The target was a coiled coil domain-containing protein from Nitrospira, possibly a single domain of the full protein. Its binding site ran along one helical face, beginning at the N-terminus.

Target sequence: MGLKEAYPQKIETQLSVWESTVQEYSIKIKELKVKAEKLEGQAKRECHERVDVLEDKVKGLQTKLESGKHECEKVKAASEEAWEDMKVGTEQAWDNVKSGVEGGWSSLKEAMDKATSKLK

Starting minibinder, 67 residues: SRAEELREIREFLFEVIEILREEIERLSEAEEEEPSEERERRRRAAEKLLRKVLRQYAGVVAAEAAQ

Predicted starting complex, target first:
């Protein structure tokens, strides 16, 4: 096993963990959606607005995760010679993905807390 | 050098091990609060991968020692 193989393994593992967590949130959002359908009037409208915000944040995270997967596939497809030339750029791209995911994650957690504690 | 390359590989594998250990712990804690078949499947998959990566890690450590 070389660096060209070990690096993607690290990235794929992190992405898989993040995907698992995003999927858990997607399920909870669907449950909130079902609860919203049982509400009436303004309460129903407000709950749906909160669900829409959550769905948008999940979609944003999924887009960022796809970007990370794309970078990882580029490394796996590269020759050893190409890897040496792309290494720094790939690490920088991953740092950007990681920063974006961490920021998006914080935003999703905050929105979910608000949605579940302020249904009233 | 080969020694430097093996050290970097070992460090990446160590990070993978730590990522998986933290995820397994998180899933185990969540299962106690709210059981889920999907979460259990994810936990077992993570454990299987962790065992594979631990073998890879041990192999790299042995290769380093041979340097």
């Amino acid at each position: 096993m070389g660096l060209k193989e070990a690096y993607p393994q690290k990235i794929e593992t992190q992405l898989s963990v993040w995907e698992s967590t995003v999927q858990e949130y997607s399920i909870k959002i669907k449950e909130l959606k079902v609860k919203a359908e049982k509400l009436e009037g303004q309460a129903k409208r407000e709950c749906h607005e909160r669900v829409d915000v959550l769905e948008d944040k999940v979609k944003g995270l999924q887009t960022k995760l796809e970007s990370g997967k794309h970078e990882c596939e580029k490394v796996k497809a590269a020759s050893e010679e190409a890897w040496e030339d792309m290494k720094v750029g790939t690490e920088q791209a991953w740092d950007n993905v990681k920063s974006g995911v961490e920021g998006g994650w914080s935003s999703l957690k905050e929105a979910m807390d608000k949605a579940t504690s302020k249904l009233k | 050098s080969r020694a430097e390359e093996l050290r970097e590989i070992r460090e990446f594998l160590f990070e993978v091990i730590e990522i998986l250990r933290e995820e397994i712990e998180r899933l185990s804690e969540a299962e106690e609060e709210e059981p889920s078949e999907e979460r259990e499947r994810r936990r077992r998959a993570a454990e299987k991968l962790l065992r594979k990566v631990l073998r890879q890690y041990a192999g790299v450590v042995a290769a380093e020692a041979a340097q």

In the starting design, binder helix 1 lay along the target from M1 and L3, past K10, T13 and V17, to T21 and E24. Binder helix 2 added contacts at both ends of this strip. All structures and binding outcomes described here came from computation, and none was measured. Each variant was made from, and compared with, the current lead, meaning the best design up to that point.

## Variant 1: R26E

The replacement R26E, in binder helix 1, was predicted to weaken binding and was not kept. The arginine had made a hydrogen bond to target T21 and a salt bridge with target E24. The variant could not be placed on the target with confidence, but a likely explanation was that glutamate turned the attraction to E24 into repulsion.

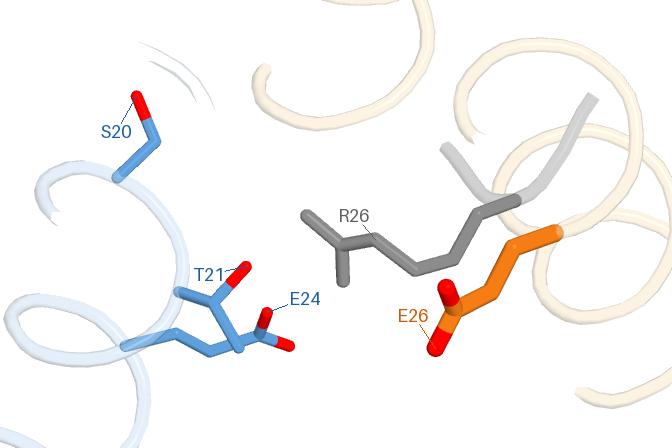
R26E near target S20, T21 and E24, with the old side chain in gray, the new one in orange and target residues in blue. Here and below, any dashes link polar atoms that lie close in one sampled model; the text follows the consensus of the predictions, so the two can differ.

## Variant 2: E5F and Q56I

Combining E5F in helix 1 with Q56I in helix 2 gave a large predicted loss, and both were dropped. Binder E5 had rested against target L3, while binder Q56 touched target M1 and hydrogen-bonded to target Q9. No reliable binding arrangement emerged. Isoleucine cannot supply that side-chain hydrogen bond, and phenylalanine may have been too bulky beside L3, but their effects were not separated.

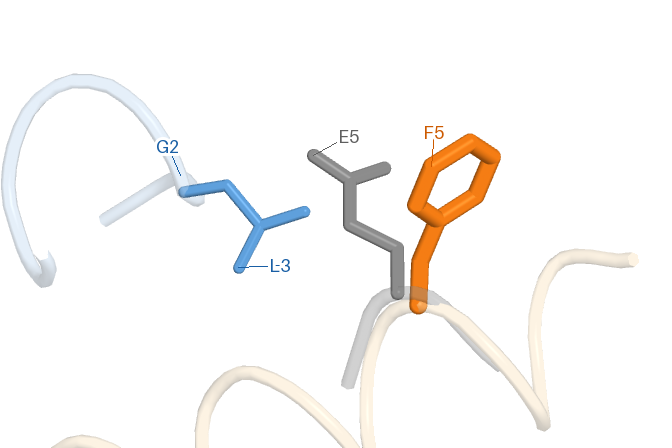
E5F near target G2 and L3, with the variant overlaid on the earlier design's pose.

## Variant 3: L13M

L13M, in helix 1, left predicted binding about the same, so leucine stayed. Methionine packed against target M1 as leucine had, although binder I9 and Q56 lost their own contacts with M1. The position appeared to tolerate another hydrophobic side chain of similar size.

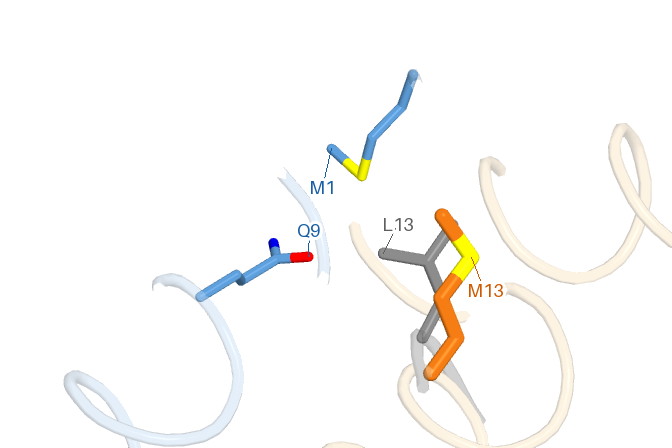
L13M beside target M1 and Q9.

## Variant 4: F12D

F12D, in helix 1, was predicted to strengthen binding, and this variant became the current lead. Phenylalanine had lain against target L3, A6, Y7 and K10. Aspartate gave up L3, kept the others and formed a salt bridge with K10. Elsewhere, binder E15 gained a salt bridge with target K98, and binder Q56 lost contact with target M1 and Q9. The gain may have reflected charge pairing, a better fit for a smaller side chain, or both.

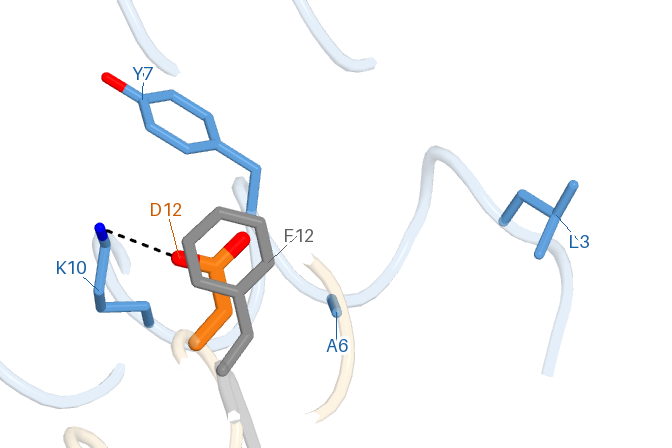
F12D among target L3, A6, Y7 and K10.

## Variant 5: L13V and E15F

The helix 1 replacements L13V and E15F were expected to hurt binding severely and were discarded. Binder L13 had contacted target M1, and binder E15 had formed salt bridges with target K10 and K98. The variant's position on the target was uncertain. Phenylalanine cannot form those charge pairs, and valine has less reach than leucine, so either change could have contributed.

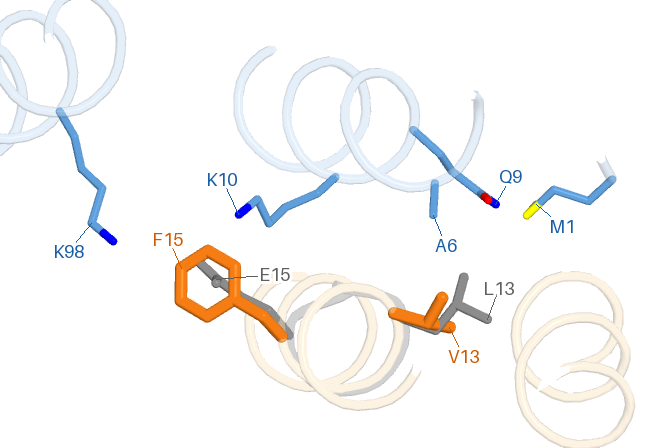
E15F and L13V overlaid on the earlier design's pose, with target M1, A6, Q9, K10 and K98.

## Variant 6: L49Q and V53T

L49Q and V53T, both in helix 2, produced a predicted gain and were carried forward. Binder L49 had only grazed target Q9 and T13, and binder V53 had only grazed Q9. The new glutamine made no consistent contact, whereas the threonine hydrogen-bonded to Q9. Binder Q56 also recovered its contacts with target M1 and Q9, although binder E5 came near the like-charged target E84. Threonine offers a hydroxyl in a valine-like shape, which plausibly suited the Q9 amide, but neither replacement was tested alone.

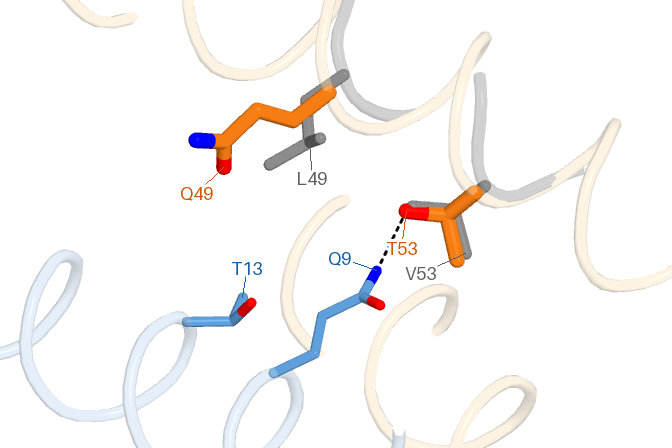
L49Q and V53T near target Q9 and T13.

## Variant 7: E15R and R42Q

With E15R in helix 1 and R42Q in helix 2, binding was predicted to weaken sharply, and the current lead stood. Binder E15 had paired with target K10. Binder R42 had packed against and hydrogen-bonded to target S20 while pairing with target E24. Neither new residue held a contact, the binder shifted, and its R26 lost the hydrogen bond to target T21. Removing salt bridges in separate parts of the site probably loosened the alignment, and K10 may also have repelled the new arginine.

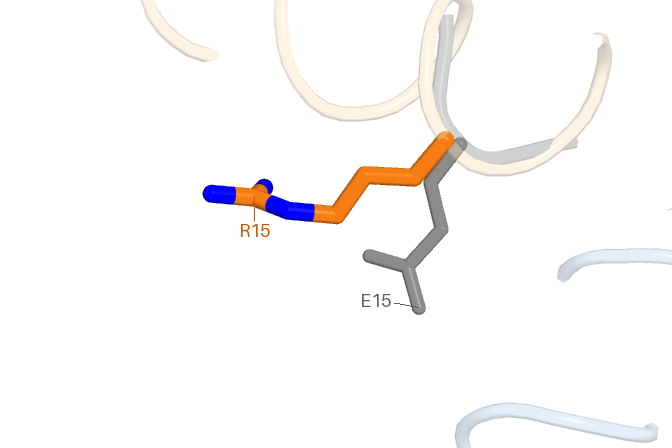
E15R, with the old binder overlaid on the new pose and no target residue near enough to be drawn.

## Variant 8: I19R and L20A

I19R and L20A, neighbors in helix 1, brought a large predicted loss and were rejected. Binder I19 had covered target T13, Q14 and V17, with binder L20 also against T13. No dependable model of the complex was obtained. Introducing a long, charged side chain while shortening its neighbor may have disrupted this central, largely nonpolar packing.

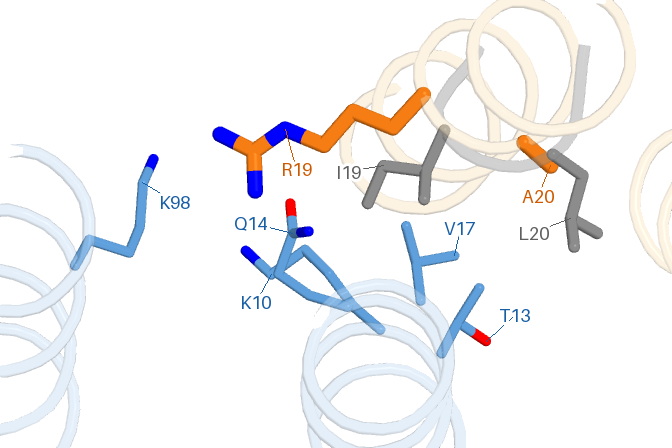
I19R and L20A overlaid on the earlier design's pose, with target K10, T13, Q14, V17 and K98.

## Variant 9: A30L

A30L, late in helix 1, was expected to help binding and joined the current lead. Alanine had made no lasting contact, whereas leucine reached target E24, presumably meeting the nonpolar stem of that side chain. Binder R26 lost its salt bridge with E24, but hydrogen bonds formed from binder E38 to target Q23 and from binder R42 to the backbone of target S20. The longer side chain seemed to seat this end of the interface better.

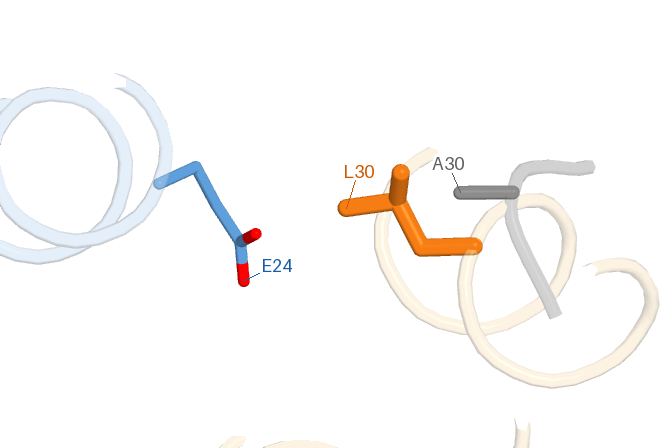
A30L beside target E24.

## Variant 10: D12I and Q49L

D12I in helix 1, together with the reversion Q49L in helix 2, was predicted to strengthen binding, and both were kept. In the current lead, binder D12 had contacted only target K10. Isoleucine gave up the salt bridge but packed against target A6, Y7 and K10. The restored L49 merely brushed target T13, and binder E5 regained contact with target L3. Charge at binder position 12 was thus apparently dispensable, and a compact hydrophobic residue may have suited that surface, although the gain could not be assigned to it alone.

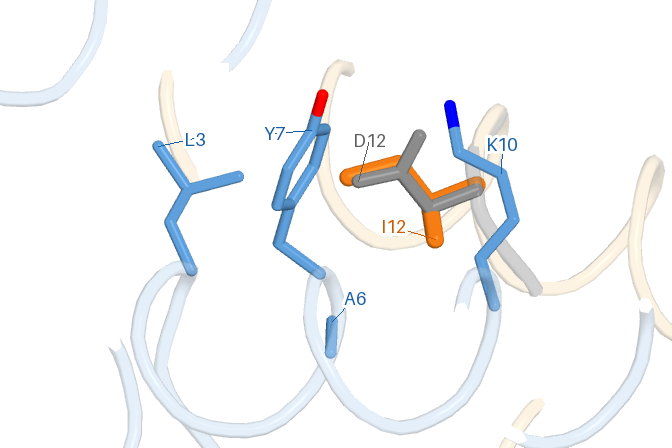
D12I among target L3, A6, Y7 and K10.

## Variant 11: L13A and L20R

Pairing L13A with L20R in helix 1 was predicted to weaken binding greatly, and neither was retained. Alanine lost the leucine's contact with target M1, while arginine still lay against target T13. Binder R42 stopped packing against target S20, and binder T53 lost its hydrogen bond to target Q9. A gap beside M1 and a charge in the central packing were both plausible causes.

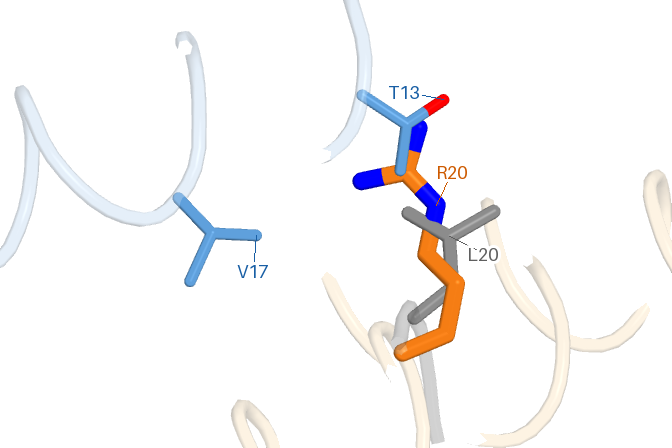
L20R near target T13 and V17.

## Variant 12: R26H

R26H, in helix 1, made little difference to predicted binding and was not adopted. The arginine had hydrogen-bonded to target S20 and T21 and packed against T21, whereas histidine made no persistent contact. Those interactions seemed expendable in this design, in which R26 no longer paired with target E24. The earlier loss with glutamate may therefore have owed more to charge than to the missing hydrogen bond.

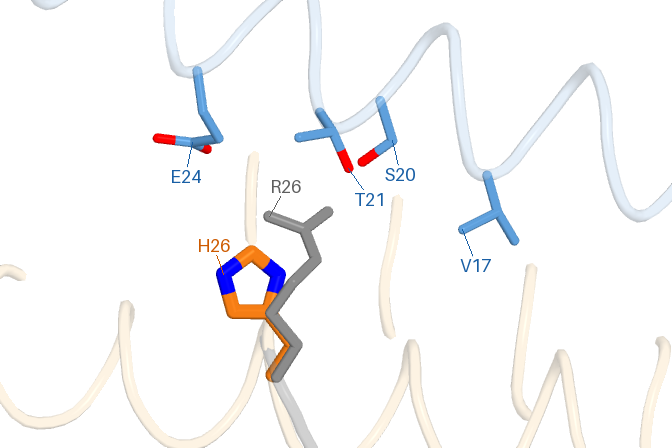
R26H near target V17, S20, T21 and E24.

## Variant 13: E8R

After the charge reversal E8R in helix 1, predicted binding was essentially unchanged, and glutamate stayed. Binder E8 had packed against target L3 and formed a salt bridge with target K87. Arginine only skimmed target L3 and E91. The salt bridge apparently contributed little, as is common for charge pairs at the edge of an interface.

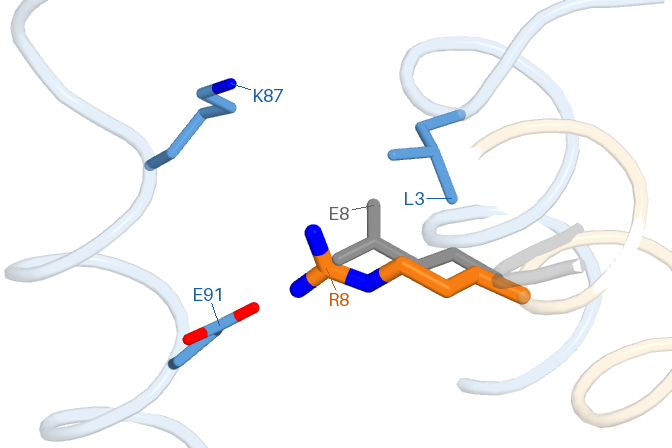
E8R near target L3, K87 and E91.

## Variant 14: E23W and T53Q

E23W in helix 1 and T53Q in helix 2 led to a large predicted loss and were set aside. Binder E23 had touched target V17 and hydrogen-bonded to target S20. Tryptophan contacted both without that bond, and binder R26 lost its contacts with target S20 and T21. Glutamine preserved the threonine's hydrogen bond to target Q9. The bulky ring may have disturbed the polar network around S20, though a cost from T53Q could not be excluded.

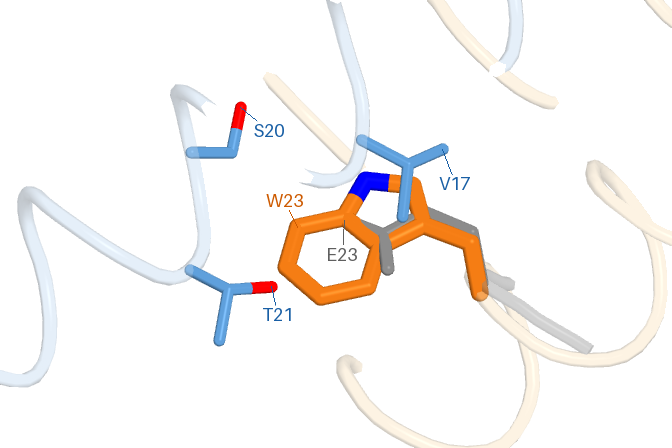
E23W near target V17, S20 and T21.

## Variant 15: V16R and L20Y

V16R and L20Y, in the middle of helix 1, were expected to hurt binding and were not kept. Binder V16 had packed against target K10 and T13, and binder L20 against T13. Both new residues kept these contacts and hydrogen-bonded to T13. The arginine also bonded to target Q9, and binder E5 to the backbone of target L3. However, binder T53 lost its bond to Q9, and binder R42 and Q56 no longer packed against target S20 and M1, respectively. The larger side chains may have gained their hydrogen bonds at the expense of the fit of helix 2.

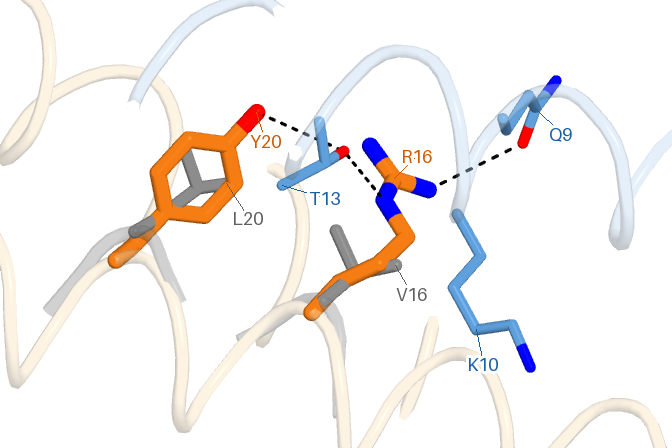
V16R and L20Y beside target Q9, K10 and T13.

## Variant 16: E23V and R42I

The combination of E23V in helix 1 and R42I in helix 2 was predicted to weaken binding markedly, leaving the current lead in place. Both original residues had hydrogen-bonded to target S20, with E23 also touching target V17 and R42 pairing with target E24. The variant found no well-defined position on the target. Valine and isoleucine cannot reproduce those polar interactions, which probably accounted for the loss.

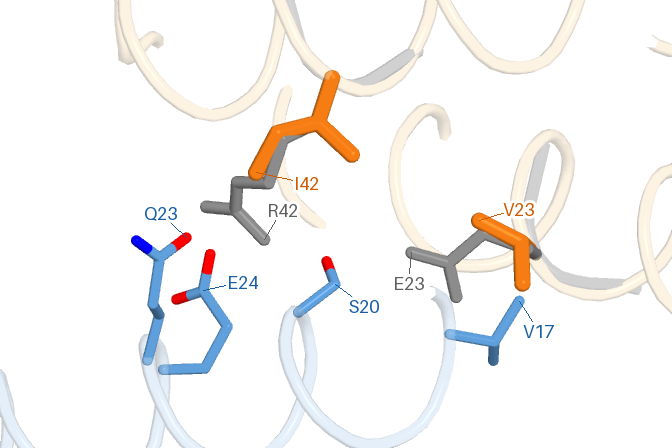
R42I and E23V overlaid on the earlier design's pose, with target V17, S20, Q23 and E24.

## Variant 17: I19K and L49F

I19K in helix 1 with L49F in helix 2 was predicted to be roughly neutral, and the pair was not carried forward. Lysine kept the isoleucine's packing against target T13 and Q14, lost target V17 and added a hydrogen bond to Q14. Phenylalanine lost the leucine's marginal contact with T13. Binder R42 gained packing against target Q23, while binder E15 lost its packing against target K10. These changes may have offset one another, with the lysine's hydrocarbon stem partly standing in for isoleucine.

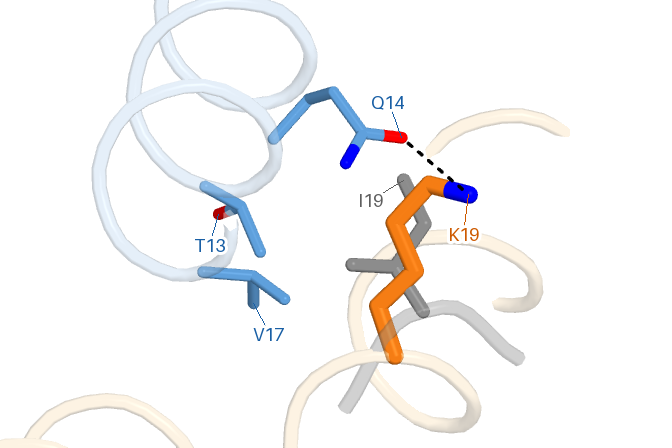
I19K near target T13, Q14 and V17.

## Final design and interface preferences

The best design was variant 10, which was predicted to bind far more strongly than the starting design. It differed by F12I, A30L and V53T, position 49 having returned to leucine.

Final sequence: SRAEELREIREILFEVIEILREEIERLSELEEEEPSEERERRRRAAEKLLRKTLRQYAGVVAAEAAQ

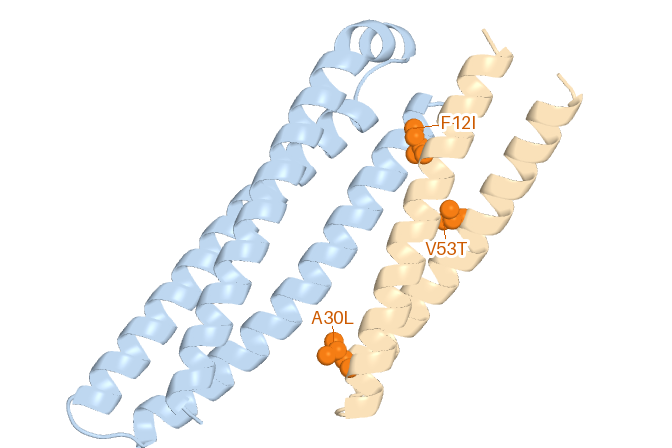
The final complex, with the target in pale blue, the binder in pale orange and side chains that differ from the start as orange spheres.

The predictions favored a stripe of medium-sized aliphatic side chains on binder helix 1. Binder I9, I12 and L13 covered the target from M1 to K10, binder V16, I19 and L20 surrounded target T13, and binder L30 reached target E24. Of the retained replacements, only A30L was tested alone. Binder position 12 fared better with aspartate or isoleucine than with phenylalanine, position 13 tolerated methionine, and position 19 tolerated lysine in a paired change.

Around this stripe, the predictions favored matched polar groups: an acid at binder position 15 for target K10, binder T53 and Q56 for target Q9, and binder E23 and R42 for the region around target S20 and E24. Binder positions 8 and 49 appeared more permissive. The predictions argued against an acid at binder position 26. On the less certain evidence of paired replacements, they also argued against shortening L13 or L20, placing large polar residues at positions 16 and 20, placing arginine at 19, and removing the polar partners of target Q9, K10, S20 and E24.